Researcher: How does a binder cover exposed leucine and tyrosine side chains while satisfying the charged and polar groups around them? That is the problem at this site on a bacterial MIP18 family-like domain-containing protein.

The target: MKMNKQEIAQFELNTLELLKNVMDPEIEINIVDLGLIYELYYDGDKKINVVMTFSTPSCPLGDTIKTNIQETIKQKYPNFTIDIDVVFHPQWNTAMVSEEGKRILGL

The starting minibinder, 71 residues long: GVHLRILVRVGDRVLEVRVDLARDEIGKVPYIQQKVMNFVRELRRMGFSEEDVEDGYSLFYMLLRERVAQQ

Backbone model:
């Protein structure tokens, strides 16, 4: 079944909401409200691409975060391929934190 | 910066949304979502139903992502 562009966008938004279940282990706030997800693309079939960063450039728990992303998405969509690219530009900063995240962090 | 003007149909209305983005903000989900959530809050303030708000949310997200991809 072929999805139109708005259906793909809705799926991407639902997936971003799902990723609020993945916590940053250092800051103890979810990675979406923290602003760590830079891009999320759905191909309309079974592939999701995630471009993300870390709040610190040398995050020692980066593999744990990526594994949690994979498991969280696959729990709902078990036959999907999830590609995760970690980038360091633009550098993460507190302007990327959502309003909810700012409230939690006292920003 | 980039200055965009986006027309969004929500319910029976067509709304004009102006979006200003710095060049280093273009295409990044946190900044896109900030603009989209501002739009969602305005739809609720204007009294749109939650169904119309959800439809406007995904439509505006799609349109904004398409426009920033053209930059």
């Amino acid at each position: 079944m072929k999805m139109n562009k708005q259906e793909i966008a809705q799926f991407e938004l639902n997936t971003l909401e799902l990723l609020k279940n993945v916590m940053d282990p250092e800051i103890e706030i979810n990675i979406v409200d923290l602003g760590l997800i830079y891009e999320l693309y759905y191909d309309g079939d079974k592939k999701i691409n995630v471009v993300m960063t870390f709040s610190t450039p040398s995050c020692p728990l980066g593999d744990t975060i990526k594994t949690n992303i994979q498991e969280t998405i696959k729990q709902k969509y078990p036959n999907f391929t999830i590609d995760i690219d970690v980038v360091f530009h633009p550098q993460w900063n507190t302007a990327m934190v959502s309003e909810e995240g700012k409230r939690i962090l006292g920003l | 910066g980039v200055h965009l003007r986006i027309l969004v149909r929500v319910g029976d209305r067509v709304l004009e949304v102006r979006v200003d983005l710095a060049r280093d903000e273009i295409g990044k989900v946190p900044y896109i979502q900030q603009k989209v959530m501002n739009f969602v809050r305005e739809l609720r303030r204007m009294g749109f139903s939650e169904e119309d708000v959800e439809d406007g949310y995904s439509l505006f997200y799609m349109l904004l992502r398409e426009r920033v991809a053209q930059q």

Modeller: The binder meets the site with two helices and a loop. All structures and binding effects here are computed predictions, not experimental findings.

Researcher: The first round tries Y61F, in the binder's second helix. What happens?

Modeller: Predicted affinity decreases sharply. Tyr61 rests against target Ala9 and Leu13, whereas the phenylalanine variant has no reliable placement. Only the hydroxyl is removed, which suggests that it matters, though these contacts do not show why.

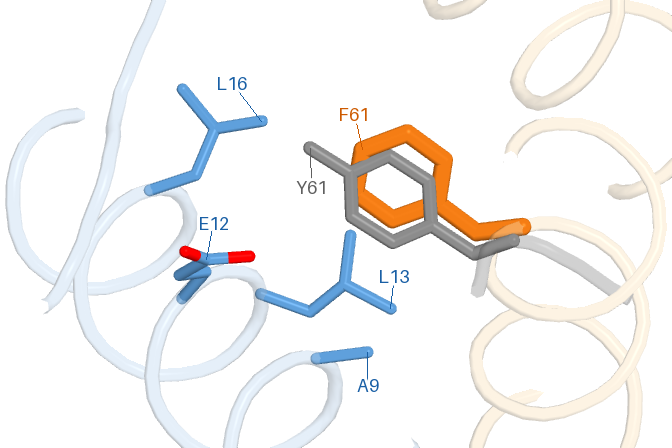
Y61F, with the old side chain gray, the new one orange, and target Ala9, Glu12, Leu13 and Leu16 blue. The close-ups each come from a single predicted structure, whose polar contacts are dashed; the text goes by what most predictions agree on, which may be fewer bonds.

Researcher: What about Q33Y, in the first helix?

Modeller: It is a better predicted binder and becomes the running best. Gln33 only grazes target Leu13 and Leu16. Tyrosine lies against both, reaches target Lys20 and Val32, and hydrogen-bonds to Glu17. Its ring probably covers the nonpolar patch while its hydroxyl suits the polar rim. Binder Gln34 also switches its hydrogen bond from the backbone of target Ala95 to that of Glu99.

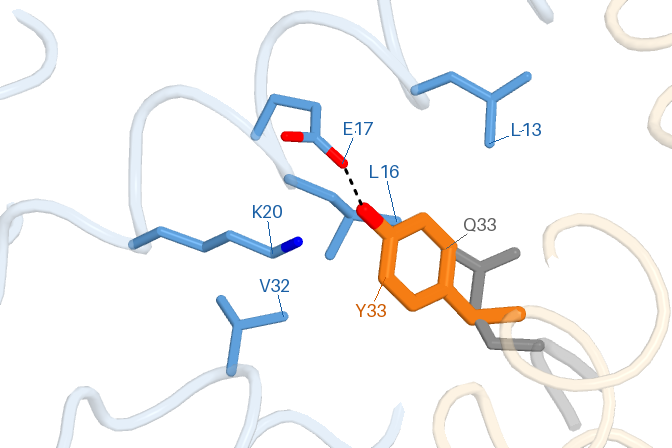
Q33Y beside target Leu13, Leu16, Glu17, Lys20 and Val32.

Researcher: With Tyr33 carried forward, how does Y61M fare?

Modeller: By the model, it is far less likely to bind. No dependable pose emerges to replace the tyrosine's packing on target Ala9 and Leu13. Taken with phenylalanine, methionine suggests that hydrophobic character alone is insufficient here.

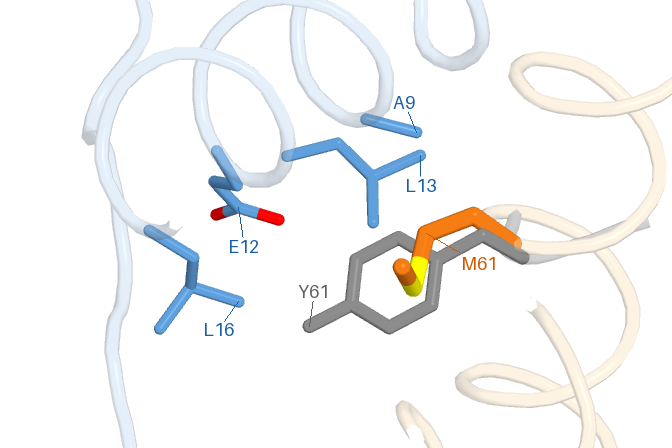
Y61M overlaid on the earlier pose, with target Ala9, Glu12, Leu13 and Leu16.

Researcher: And E66S, farther along the second helix?

Modeller: It is a much poorer predicted binder. Glu66 forms a salt bridge with target Lys5, and the variant cannot be placed with confidence. Serine, short and neutral, presumably cannot sustain that pairing.

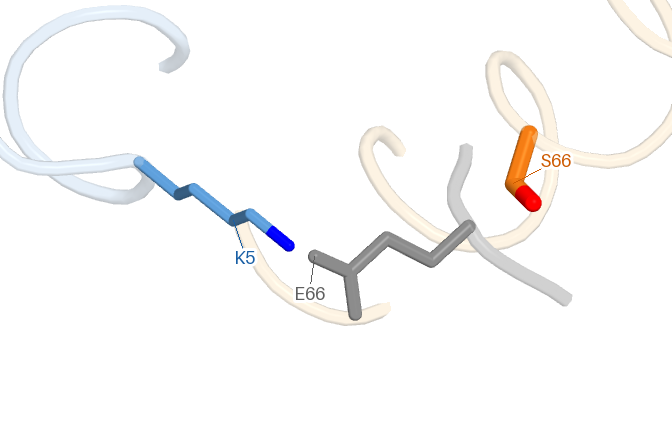
E66S overlaid on the earlier pose, with target Lys5.

Researcher: What does K28L do in the binder's loop?

Modeller: Predicted affinity increases greatly, and Leu28 joins Tyr33 in the running best. Lysine lies against target Tyr38 and Pro90 and forms a salt bridge with Glu39. Leucine gives up the bridge but keeps both packing partners. Those rings seem to prefer a nonpolar neighbour, perhaps because shielding a charge from water costs more than the bridge returns.

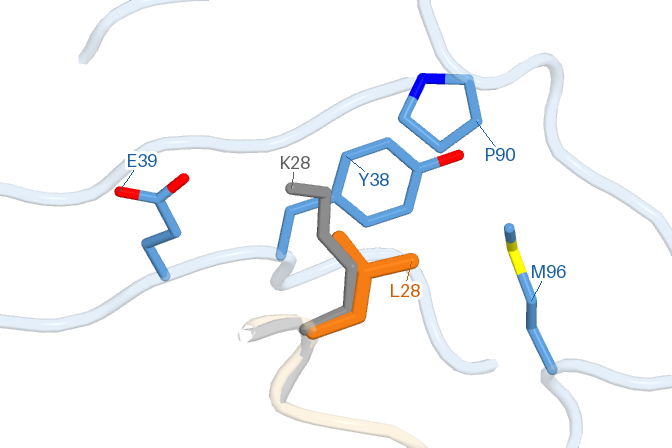
K28L beside target Tyr38, Glu39, Pro90 and Met96.

Researcher: Next door, in the first helix, what comes of V29L?

Modeller: Predicted affinity is essentially unchanged, so Val29 stays. Both residues contact target Leu16, Tyr38 and Glu39 and make a backbone-to-backbone hydrogen bond with Tyr38. Leucine adds target Ile37, but binder Gln34 and Arg41 lose their links to target Glu99. Gains and losses may cancel.

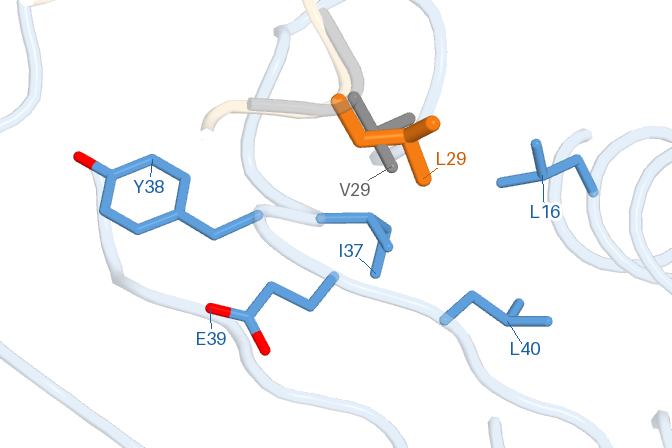
V29L beside target Leu16, Ile37, Tyr38, Glu39 and Leu40.

Researcher: How does the second helix take R65E?

Modeller: The variant is a far poorer predicted binder, with no trustworthy pose. Arg65 pairs with target Glu12 and lies against Tyr41. Reversing its charge probably turns attraction to that glutamate into repulsion.

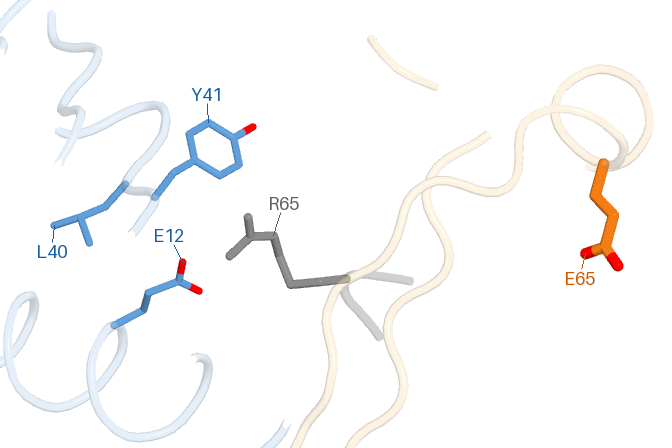
R65E overlaid on the earlier pose, with target Glu12, Leu40 and Tyr41.

Researcher: And S58N, on the same helix?

Modeller: There is a large decrease in predicted affinity. Ser58 hydrogen-bonds to target Gln6 and Gln10, while asparagine holds only Gln10. The binder shifts, separating its Tyr33 from target Leu13 and its Gln34 from target Glu99. The longer side chain may not fit the spacing that serine allows.

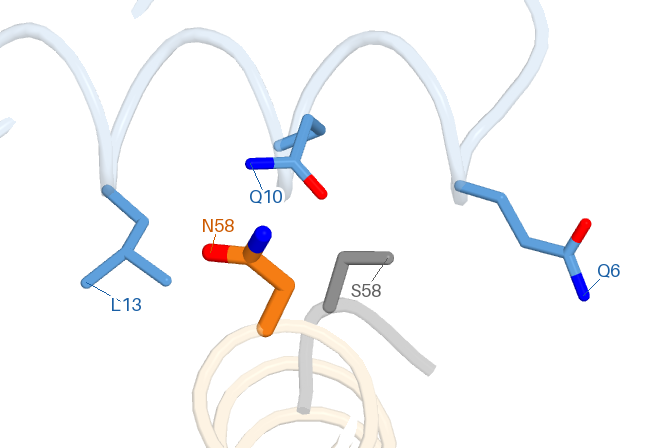
S58N beside target Gln6, Gln10 and Leu13.

Researcher: Back in the loop, what does the round with L28F give?

Modeller: A much poorer predicted binder. Like leucine, phenylalanine contacts target Tyr38 and Pro90. Elsewhere, binder Pro30 gains packing, but binder Asp55 loses a hydrogen bond to target Gln6, and binder Gln34 loses packing on target Glu99. The rigid ring may seat the binder less well, though its own contacts do not explain the drop.

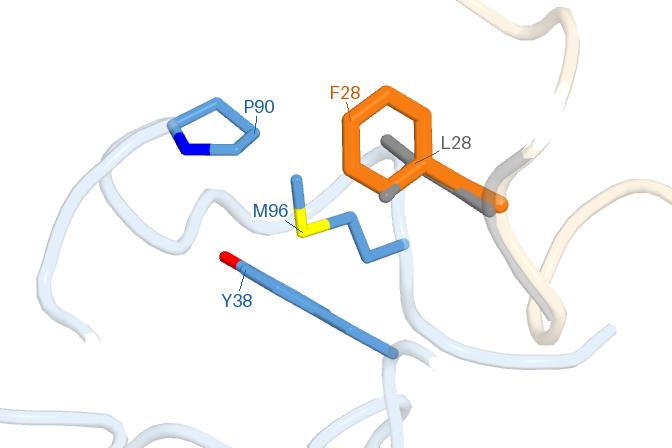
L28F beside target Tyr38, Pro90 and Met96.

Researcher: What about P30L, near the start of the first helix?

Modeller: Binding becomes far less likely by the model, and the variant's placement is uncertain. Pro30 nestles against target Gly35 and Met96. Leucine is bulkier and lacks proline's backbone restraint, and either difference could be responsible.

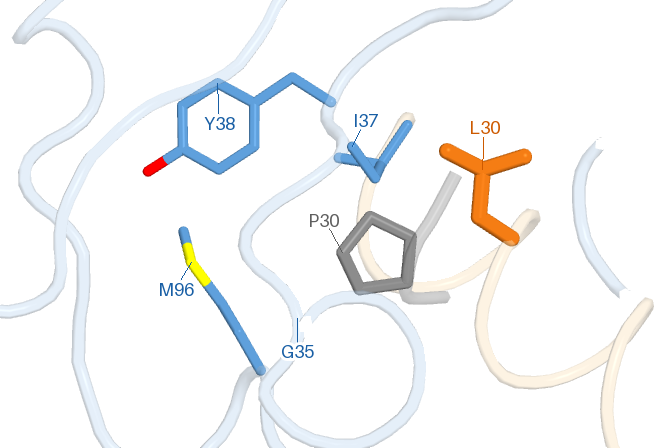
P30L overlaid on the earlier pose, with target Gly35, Ile37, Tyr38 and Met96.

Researcher: How does N38Y, farther along that helix, compare?

Modeller: Predicted affinity decreases. Binder Asn38 only brushes target Glu99, and tyrosine finds no lasting partner. Binder Gln34 also loses its hydrogen bond and packing with that glutamate, so the ring may disturb a neighbour while adding nothing itself.

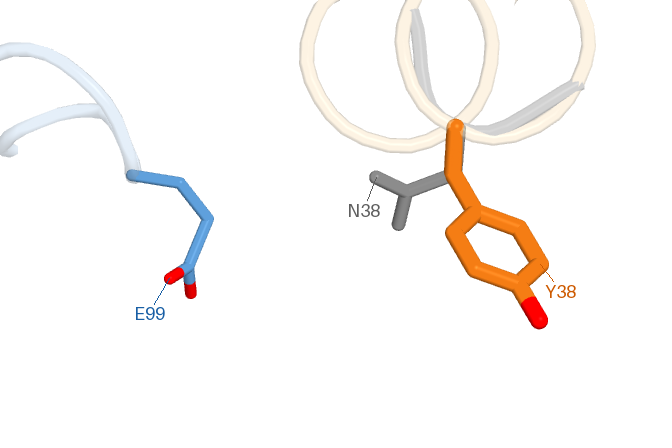
N38Y beside target Glu99.

Researcher: And the nearby replacement V36L?

Modeller: It is a poorer predicted binder. Either side chain makes only marginal contact with target Leu13, but with leucine, binder Tyr33 loses its packing on target Leu13, Leu16 and Val32. The added bulk plausibly nudges the tyrosine off its patch.

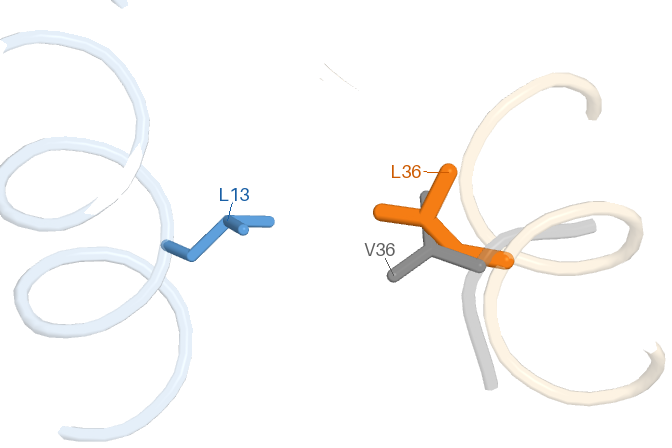
V36L beside target Leu13.

Researcher: What happens with S58Y?

Modeller: Predicted affinity decreases steeply. Serine's hydrogen bonds to target Gln6 and Gln10 give way to a complex with no reliable arrangement. Both asparagine and tyrosine can hydrogen-bond, so size is the likelier constraint.

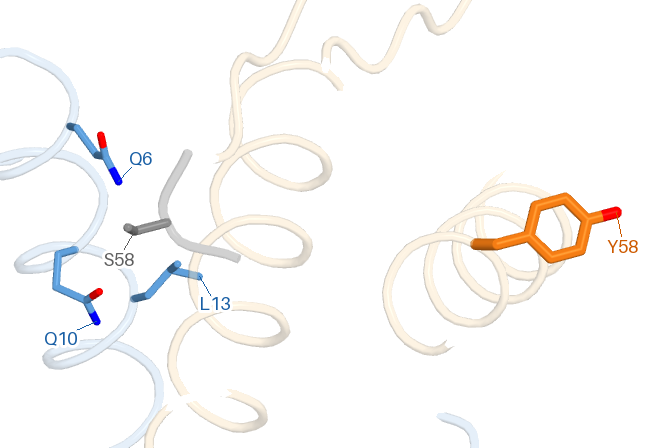
S58Y overlaid on the earlier pose, with target Gln6, Gln10 and Leu13.

Researcher: How does the round with Y33R turn out?

Modeller: The model makes it less likely to bind. Arginine forms a salt bridge with target Glu17, but gives up the ring's packing on Leu13, Leu16, Lys20 and Val32 and brings positive charge close to that lysine. The new pairing apparently cannot cover those costs.

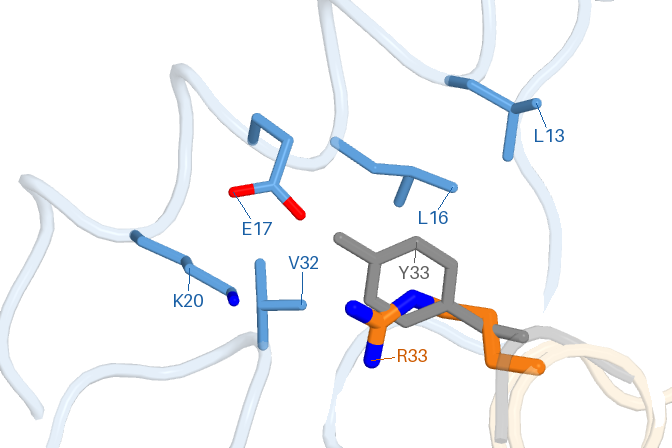
Y33R beside target Leu13, Leu16, Glu17, Lys20 and Val32.

Researcher: What about R65T?

Modeller: This is a far poorer predicted binder. Threonine makes no persistent contact where arginine engages target Glu12 and Tyr41, and binder Gln34 lets go of target Glu99. Since a neutral replacement also suffers, arginine's reach and positive charge probably matter in themselves, beyond any repulsion in R65E.

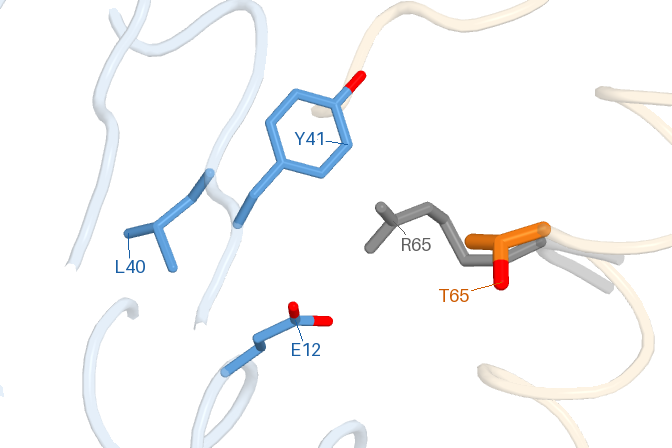
R65T beside target Glu12, Leu40 and Tyr41.

Researcher: What does Y57A do, in the second helix?

Modeller: Predicted affinity increases, and Ala57 enters the running best. Tyr57 leans on target Leu13, which alanine scarcely reaches, so the contacts do not explain the gain. Alanine's preference for helices or relief of crowding might contribute.

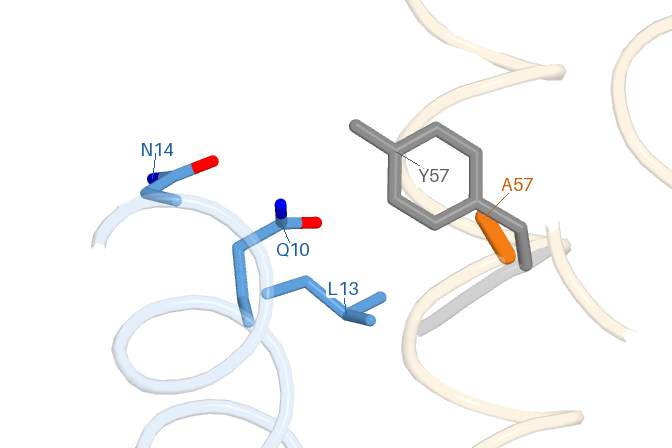
Y57A beside target Gln10, Leu13 and Asn14.

Researcher: On that background, how does M62I fare in the same helix?

Modeller: It is much less likely to bind, by the model. Isoleucine keeps methionine's contacts with target Lys5 and Gln6 and adds Ala9. However, target Gln6 loses a hydrogen bond from binder Asp55 and packing from binder Leu59. Branching close to the backbone may spoil a fit that flexible methionine permits.

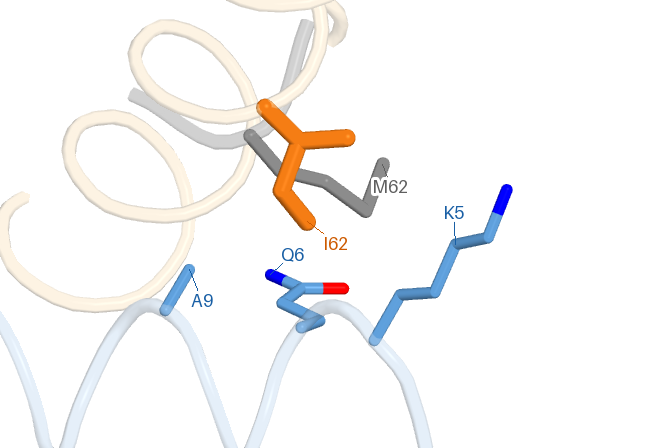
M62I beside target Lys5, Gln6 and Ala9.

Researcher: And V29D?

Modeller: Predicted affinity decreases greatly. Aspartate retains the backbone hydrogen bond with target Tyr38 and adds a bond to the backbone of Leu40, but loses valine's contact with Leu16. Farther away, the salt bridge from binder Glu66 to target Lys5 disappears, along with hydrogen bonds to target Gln6 and Glu99. Burying a charge where valine and leucine both fit is probably costly.

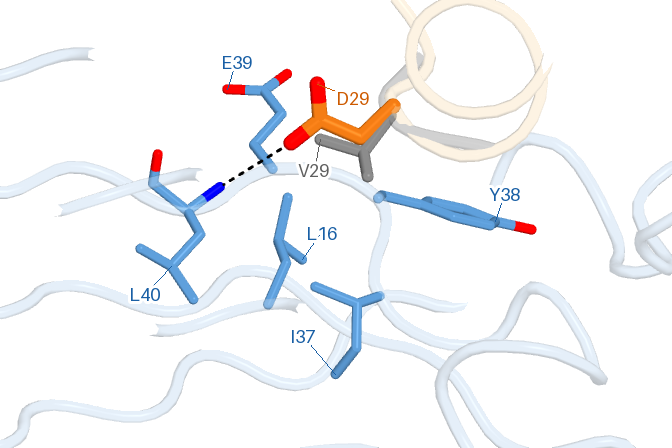
V29D beside target Leu16, Ile37, Tyr38, Glu39 and Leu40.

Researcher: Which design comes out best overall?

Modeller: The one carrying K28L/Q33Y/Y57A, a far better predicted binder than the start, with a confidently modelled interface.

Its sequence: GVHLRILVRVGDRVLEVRVDLARDEIGLVPYIYQKVMNFVRELRRMGFSEEDVEDGASLFYMLLRERVAQQ

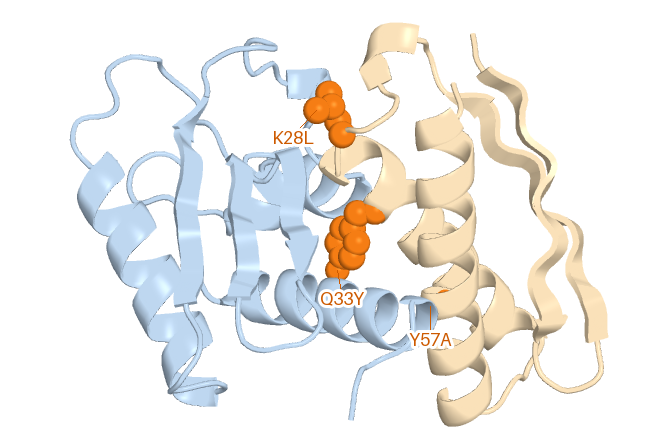
The whole final complex, with the target pale blue, the binder pale orange and the K28L/Q33Y/Y57A side chains as orange spheres.

Researcher: So what does this target want from a binder?

Modeller: Around target Tyr38, the predictions favor aliphatic side chains: leucine at binder position 28, valine or leucine at 29 with its backbone hydrogen bond, and proline at 30 against target Gly35 and Met96. At binder position 33 they favor tyrosine, covering target Leu13 and Leu16 while reaching Glu17.

On the binder's second helix, they favor small residues at 57 and 58, alanine and serine respectively, with the serine bonding to target Gln6 and Gln10. Binder Tyr61 and Met62 supply packing, while binder Arg65 and Glu66 match the charges of target Glu12 and Lys5.

The predictions argue against extra bulk at binder positions 30, 36, 38 and 58, phenylalanine at 28, aspartate at 29, arginine at 33, isoleucine at 62, and giving up Tyr61 or either of the second helix's salt bridges. They favor side chains that suit their own patch while leaving their neighbours' contacts in place.